User: The target is an anti-sigma factor antagonist from Actinophytocola.

Target sequence: MLRIRRRTVTGGVAIVSVAGEIDLVTADTFRDSLSPHLSDPTTTLLVCDLSQVEFLGCIGLSILVDARSALTARGARLSVVANNPAVLRPVTVTGLRDVLRLSPDLPAALDQSTVD

Starting nanobody, numbered sequentially along the chain: QVQLQESGGGLVQPGGSLRLSCAASGSISSIGTMGWYRQAPGKQRELVAAITRLGITYYADSVKGRFTISRDNAKNTVYLQMNSLKPEDTAVYYCTAVGFLSDGQYWGQGTQVTVSS

In silico complex, binder last:
């Protein structure tokens, strides 16, 4: 079961909030939630809030890394909110902490538009 | 390191078609999104089309419906089919690739596309 909320804020920021399990069964739903923002030239930062995700499978990691590379290709950025073991453990075990920009909460993710 | 080699550019009349190809070599197992930028004289470089490793596509509004991007992951090659070409499509087209597991972005040397009567 996967629940998704999508919203935009000023300054080219899009937020996709995800709850439930990201696995082979739900992968298409997860991918489709990100796709409009990957294609939107006005989106300069996509925040993927996974704080309510209960399981993050390998396909979900691949979708996130794919989204990061797509945004980078056009000069935009991906930020991932991850503050629970269901997300932090698979990201850590796969060595993707250096690839995915993790933030502990939404305010921290939104600060990624600042200098640093 | 990744090297990108473009081909398929040239001179074509308005309404004509060209197909650009870009083959990647080097550390190719780490390639994520591939795409095409173009730059006309006196203008800024612009992203024309991109396709992710998982097949998600992007197109600039000016080329939607006329250009199609595709990739062959087995050959690490990206293609840009350009139909219904217009004089405003005249530019140097640059292949680009972004790392799948790294932050690197790589560029080809460019291929000239000229659309003229």
């Amino acid at each position: 079961m996967l629940r998704i909320r999508r919203r935009t804020v000023t300054g080219g920021v899009a937020i996709v909030s995800v709850a439930g399990e990201i696995d082979l069964v739900t992968a298409d739903t997860f991918r489709d939630s990100l796709s409009p923002h990957l294609s939107d030239p006005t989106t300069t930062l996509l925040v993927c809030d996974l704080s309510q995700v209960e399981f993050l499978g390998c396909i979900g990691l691949s979708i996130l890394v794919d989204a990061r590379s797509a945004l980078t290709a056009r000069g935009a950025r991906l930020s991932v909110v991850a503050n629970n073991p269901a997300v932090l453990r698979p990201v850590t075990v796969t060595g993707l902490r250096d690839v995915l920009r993790l933030s502990p909460d939404l305010p921290a993710a939104l600060d990624q538009s600042t200098v640093d | 390191q990744v090297q990108l080699q473009e081909s398929g550019g040239g001179l074509v009349q308005p309404g004509g078609s060209l197909r650009l190809s870009c083959a990647a070599s080097g550390s190719i197992s780490s390639i994520g999104t591939m795409g095409w930028y173009r730059q006309a004289p006196g203008k800024q470089r612009e992203l024309v089309a991109a396709i992710t490793r998982l097949g998600i596509t992007y197109y600039a509004d000016s080329v939607k419906g006329r250009f199609t991007i595709s990739r062959d992951n087995a050959k690490n090659t990206v293609y840009l089919q350009m139909n219904s070409l217009k004089p405003e499509d005249t530019a140097v087209y640059y292949c680009t690739a972004v790392g799948f597991l790294s932050d690197g972005q790589y560029w080809g040397q460019g291929t000239q596309v000229t659309v003229s009567s």

Advisor: The structures and the shifts in binding discussed here all come from computer predictions, not measurements.

User: The binder's Leu54, in CDR2, packs against target Ile63 and Asp66, and its backbone hydrogen-bonds to Asp66. Is Leu54→Ile expected to be affinity-enhancing or affinity-reducing?

Advisor: Expected to be strongly reducing, so the starting design remains the current lead. The variant has no reliable binding pose. Isoleucine is just as hydrophobic, but it branches next to the backbone, which may spoil the fit.

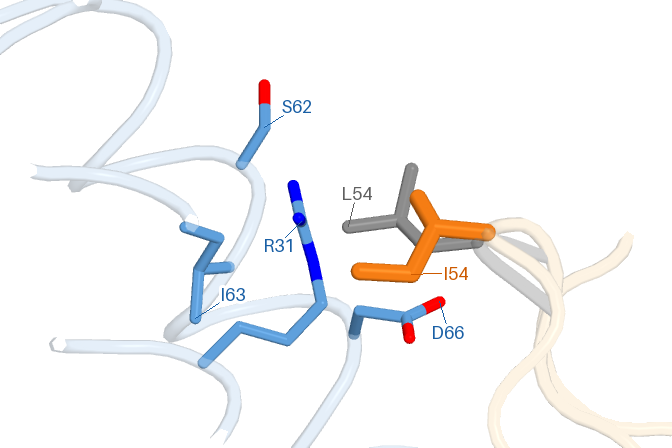
Leu54→Ile near target Arg31, Ser62, Ile63 and Asp66, with the old side chain gray, the new one orange and target residues blue. The close-ups each come from a single predicted structure, whose polar contacts are dashed; only those that persist from model to model count as bonds in the text.

User: In CDR3, the binder's Val98 rests against target Ser69, Thr72 and Ala73. What happens to binding if we go with Val98→Thr?

Advisor: Predicted binding gets weaker. Threonine keeps Thr72 and Ala73 but loses Ser69. Nearby, binder Phe100 leaves target Asp66, while binder Leu101 reaches target Val99. Swapping a methyl for a hydroxyl probably puts a polar group where nonpolar packing works better.

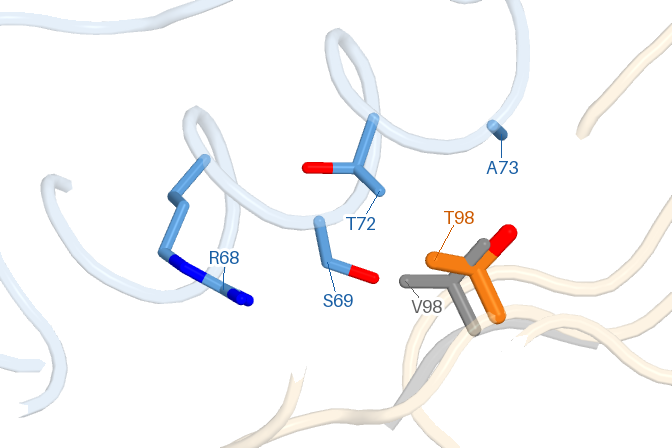
Val98→Thr beside target Arg68, Ser69, Thr72 and Ala73.

User: The binder's Tyr58, in CDR2, lies against target Ser39. Can I order Tyr58→Glu without worrying about losing binding?

Advisor: No, binding likely drops sharply, and the model cannot place this variant with confidence. Glutamate gives up the broad aromatic surface and may bring a negative charge too close to target Asp40.

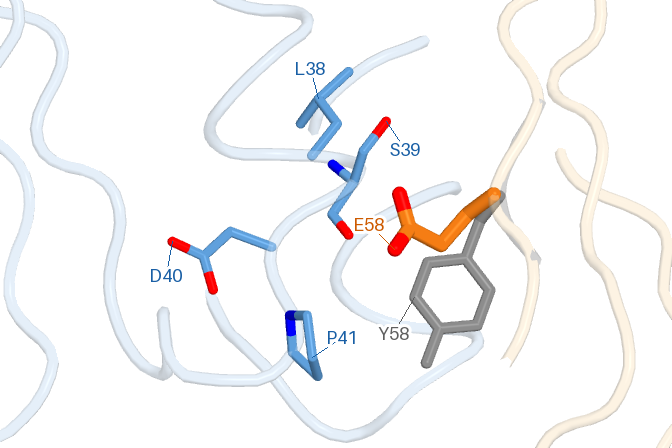
Tyr58→Glu, overlaid on the earlier design's pose, with target Leu38, Ser39, Asp40 and Pro41.

User: Back to binder Leu54, which sits on target Ile63 and Asp66. Is Leu54→Pro expected to raise or lower affinity?

Advisor: Expected to lower it greatly, with no dependable pose. Proline has no backbone NH to donate to Asp66, restricts the loop and reaches less far than leucine. Any of these could contribute.

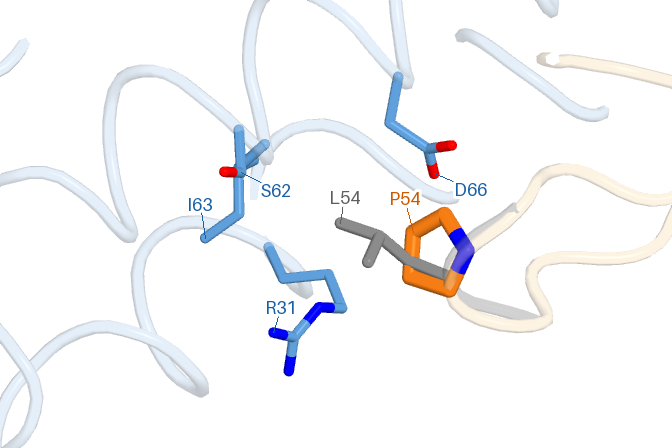
Leu54→Pro, overlaid on the earlier design's pose, with target Arg31, Ser62, Ile63 and Asp66.

User: The binder's Gly99, in CDR3, makes a backbone hydrogen bond to target Arg68. How does binding respond to Gly99→Tyr?

Advisor: It is predicted to get much weaker, and no convincing complex emerges. Glycine allows backbone angles that other residues resist, so a bulky tyrosine may reshape the loop.

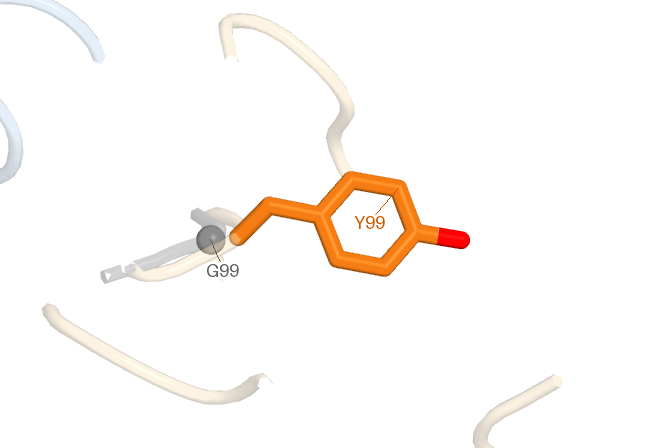
Gly99→Tyr, with no target residue close enough to be drawn.

User: Next door, binder Phe100 packs against target Val65 and Asp66, and its backbone bonds to Arg68. Can I order Phe100→Leu without risking binding?

Advisor: Yes, predicted binding improves greatly, and this variant becomes the current lead. Leucine keeps Val65, though the Asp66 contact and the Arg68 bond drop out. Binder Leu101 now also touches Val65, and binder Tyr58 reaches target Arg74. A smaller hydrophobic side chain may let the nanobody settle better against the helix.

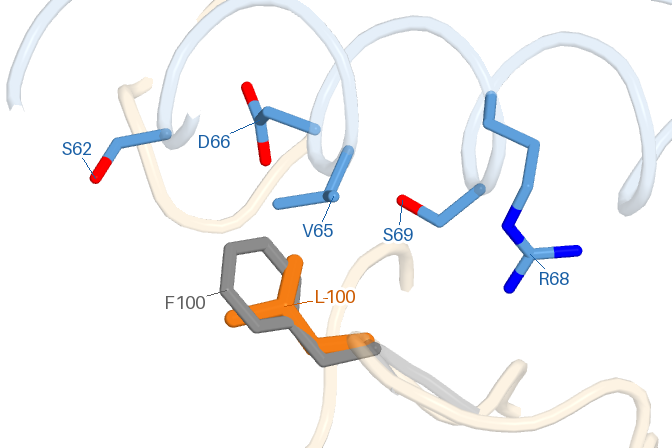
Phe100→Leu among target Ser62, Val65, Asp66, Arg68 and Ser69.

User: The binder's Arg53, in CDR2, hydrogen-bonds to target Asp66 through its backbone. Is Arg53→Tyr expected to enhance or reduce affinity?

Advisor: Expected to do neither, so the current lead keeps arginine. The backbone bond survives, which probably explains the tolerance. Binder Thr57 loses a backbone bond to target Ser39, and binder Tyr58 loses target Pro41 and Arg74, at little apparent cost.

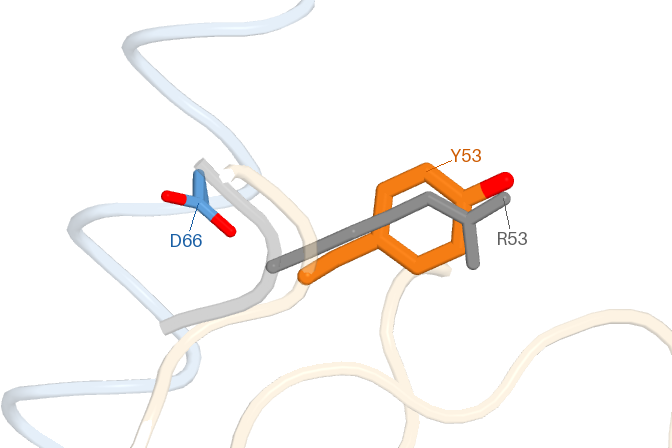
Arg53→Tyr next to target Asp66.

User: In the current lead, CDR2 residue Ile56 touches target Arg31 and Leu38. What happens to binding with Ile56→Phe?

Advisor: It improves in the prediction, making this variant the current lead, with both Leu100 and Phe56. The ring lies against target Ser35, Leu38 and Ser39. Binder Leu54 also gains target Ser62, and binder Thr33 gains a hydrogen bond to the backbone of target Ser69. The larger nonpolar face probably covers the patch around Leu38 more fully.

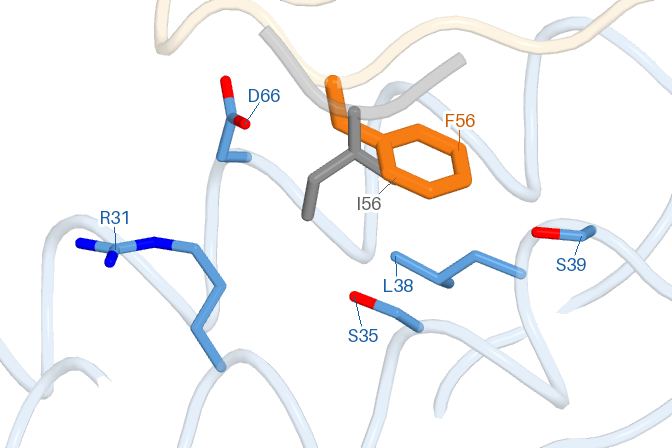
Ile56→Phe with target Arg31, Ser35, Leu38, Ser39 and Asp66.

User: The binder's Ser102, in CDR3, has a backbone hydrogen bond to target Arg68. Can I order Ser102→Ala without worrying about losing binding?

Advisor: Yes, predicted binding should hold steady, though with no gain the current lead keeps serine. Alanine makes the same backbone bond, suggesting that the hydroxyl adds little.

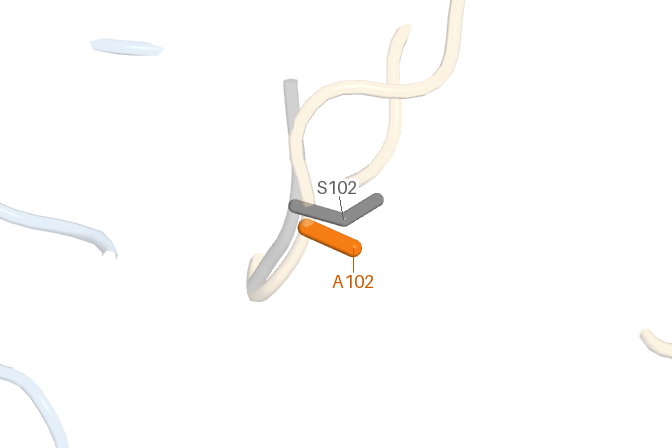
Ser102→Ala, with no target residue near enough to be drawn.

User: Binder Phe56 now covers target Ser35, Leu38 and Ser39. Is Phe56→Glu expected to be affinity-enhancing or affinity-reducing?

Advisor: Expected to be heavily reducing, and the variant's placement is uncertain. Isoleucine and phenylalanine both offer Leu38 a nonpolar surface, whereas glutamate would probably have to shed water there with little in return.

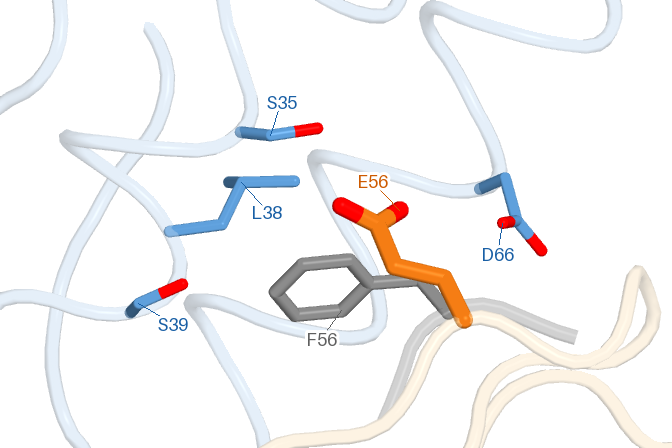
Phe56→Glu, overlaid on the earlier design's pose, with target Ser35, Leu38, Ser39 and Asp66.

User: The binder's Gly32, in CDR1, only grazes target Ser69. What happens to binding if we go with Gly32→Ile?

Advisor: The model has it getting weaker. Isoleucine does reach target Val65, Asp66 and Ser69, and binder Leu100 picks up target Val99. But binder Thr33 loses its packing on target Ala70 and Ala73 and its bond to the Ser69 backbone. The added bulk seems to displace a more useful neighbor.

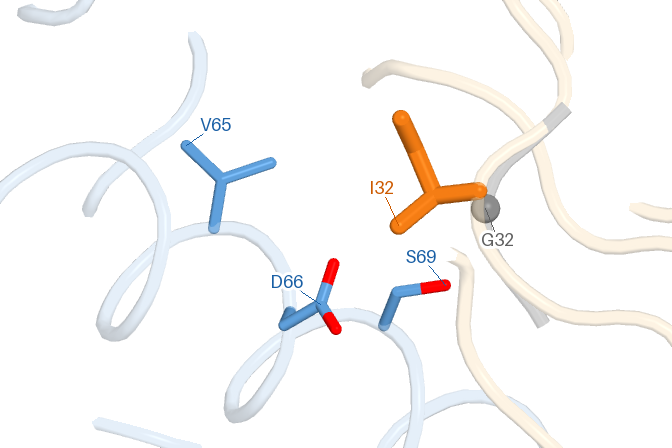
Gly32→Ile against target Val65, Asp66 and Ser69.

User: Binder Leu54 now packs on target Ser62, Ile63 and Asp66, still with its backbone bond to Asp66. Is Leu54→Arg safe to order as far as binding goes?

Advisor: No, binding is predicted to fall steeply, with no trustworthy pose. Arginine might seem a good partner for Asp66, but a long, charged side chain probably fits poorly against Ile63. As with isoleucine and proline, the site appears to want leucine's particular shape.

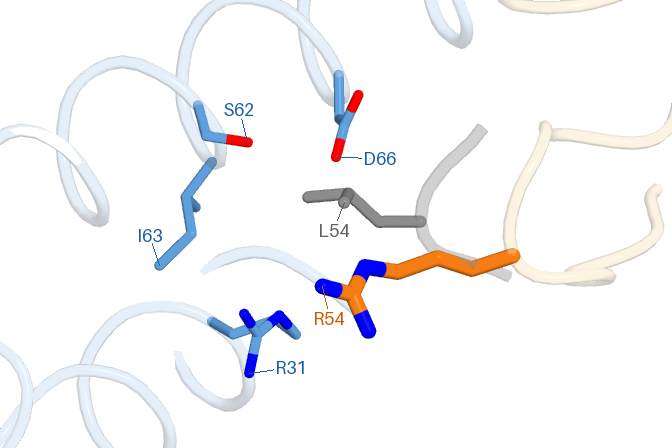
Leu54→Arg near target Arg31, Ser62, Ile63 and Asp66.

User: The binder's Asp103, in CDR3, forms salt bridges with target Arg68 and Arg101. Is Asp103→Arg expected to strengthen or weaken affinity?

Advisor: Expected to weaken it severely, and the model finds no settled way to dock the variant. Reversing the charge likely turns attraction to those arginines into repulsion.

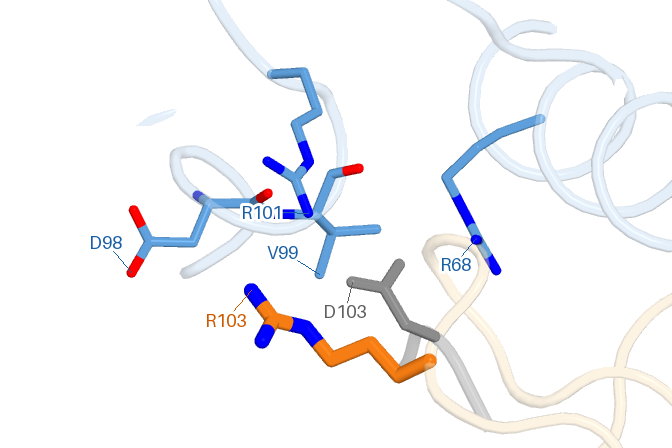
Asp103→Arg, overlaid on the earlier design's pose, with target Arg68, Asp98, Val99 and Arg101.

User: And what happens to binding with Asp103→Thr, a neutral replacement for that partner of target Arg68 and Arg101?

Advisor: Predicted binding gets much weaker. Threonine only brushes Arg68, and the salt bridges are gone. Since a neutral residue also fares badly, repulsion is unlikely to be the whole story: the negative charge itself seems to be needed.

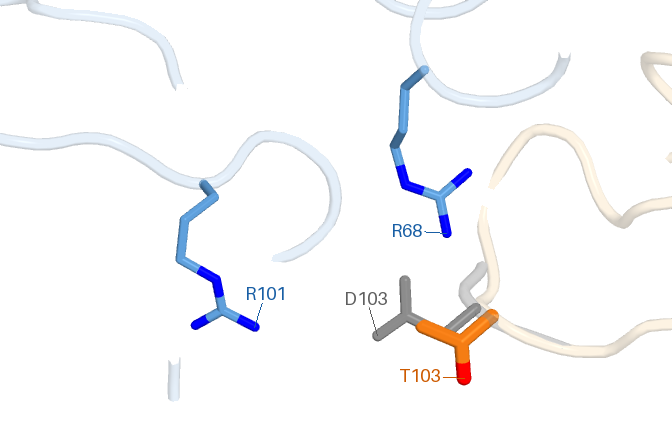
Asp103→Thr facing target Arg68 and Arg101.

User: The binder's Thr52, in CDR2, hydrogen-bonds to target Asp66 and packs against Asp66 and Ala70. Can I order Thr52→Asp without losing binding?

Advisor: No, binding likely drops a long way. The new aspartate holds no consistent contact with the target. Binder Arg53 trades its backbone bond to Asp66 for a salt bridge and bonds to target Ser62, and binder Leu100 touches Asp66, but binder Leu54 comes away from Ser62 and Ile63. Replacing a hydrogen-bond donor with a like charge beside Asp66 probably pushes the loop out of place.

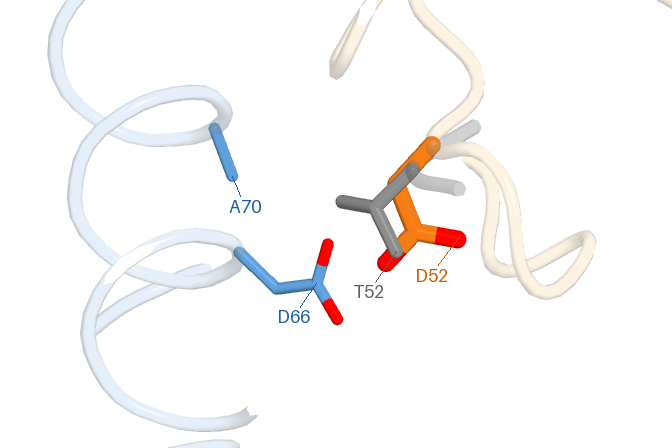
Thr52→Asp beside target Asp66 and Ala70.

User: With Leu100 and Phe56 in place, binder Leu54 contacts target Ser62, Ile63 and Asp66. Is Leu54→Pro expected to enhance or reduce affinity in this setting?

Advisor: Expected to reduce it drastically, again without a credible pose. The gains elsewhere evidently cannot make up for losing leucine's side chain and backbone NH.

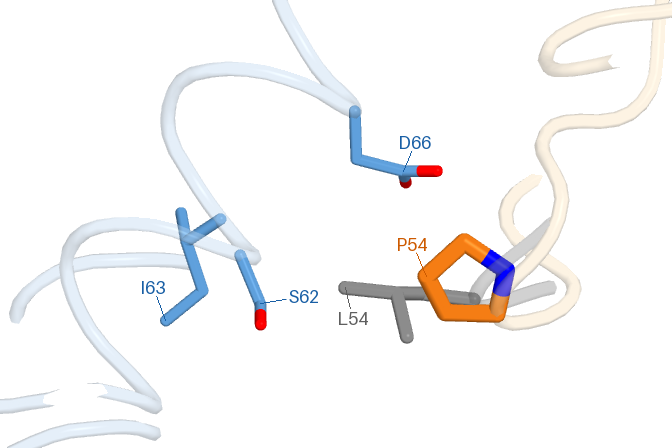
Leu54→Pro, overlaid on the earlier design's pose, with target Ser62, Ile63 and Asp66.

User: Returning to binder Thr52, with its hydrogen bond to target Asp66 and its packing on Asp66 and Ala70, what happens to binding if we go with Thr52→Ser?

Advisor: It is predicted to improve, and this variant becomes the current lead. Serine keeps the hydrogen bond but gives up the packing. Binder Phe56 gains target Ala67, while binder Thr33 loses its bond to the Ser69 backbone. Taken with the aspartate result, this suggests the hydroxyl is what matters, and dropping the methyl may give Phe56 room to settle.

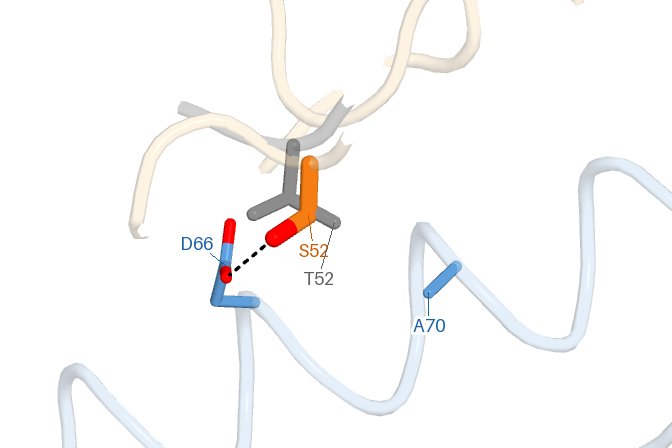
Thr52→Ser beside target Asp66 and Ala70.

User: Which design comes out best overall?

Advisor: The one carrying Thr52→Ser + Ile56→Phe + Phe100→Leu. It is predicted to bind far better than the starting nanobody, and its interface is modelled with confidence.

Final sequence: QVQLQESGGGLVQPGGSLRLSCAASGSISSIGTMGWYRQAPGKQRELVAAISRLGFTYYADSVKGRFTISRDNAKNTVYLQMNSLKPEDTAVYYCTAVGLLSDGQYWGQGTQVTVSS

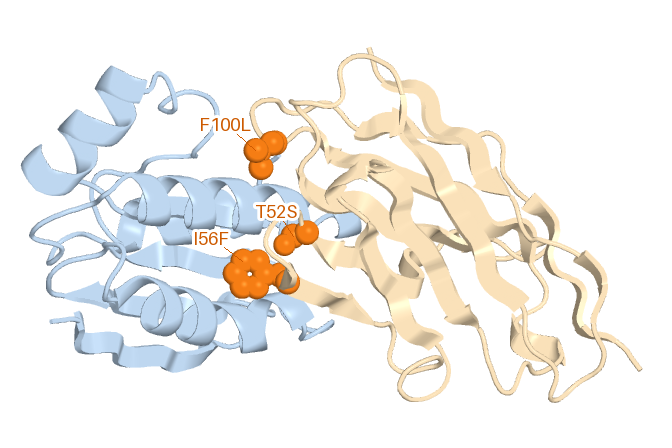
The whole final complex, with the target pale blue, the binder pale orange and the side chains that differ from the start as orange spheres.

User: So what does this target want from a binder?

Advisor: The predictions favor a close fit along the target helix from Ser62 to Arg74. Target Asp66 is central, taking hydrogen bonds from a small hydroxyl side chain at binder position 52 and from the backbone at 53 and 54. Target Arg68 calls for a negative charge at binder position 103, plus a backbone bond from 102. The side chains at 53 and 102 look more forgiving.

Around these polar anchors, the model prefers nonpolar side chains of the right shape. On the binder, that means leucine at 54 against target Ile63, phenylalanine at 56 over target Leu38, valine at 98 against target Thr72 and Ala73, and leucine at 100 on target Val65. Binder Tyr58 adds an aromatic surface against target Ser39, Pro41 and Arg74. Binder Thr33 holds target Ser69, Ala70 and Ala73, and framework residues Tyr37 and Leu47 meet the end of the helix, though no variant changes those three.

The predictions argue against acidic residues at binder positions 52, 56 and 58, isoleucine, proline or arginine at 54, a polar group at 98, losing the acid at 103, and bulky replacements for the glycines at 32 and 99.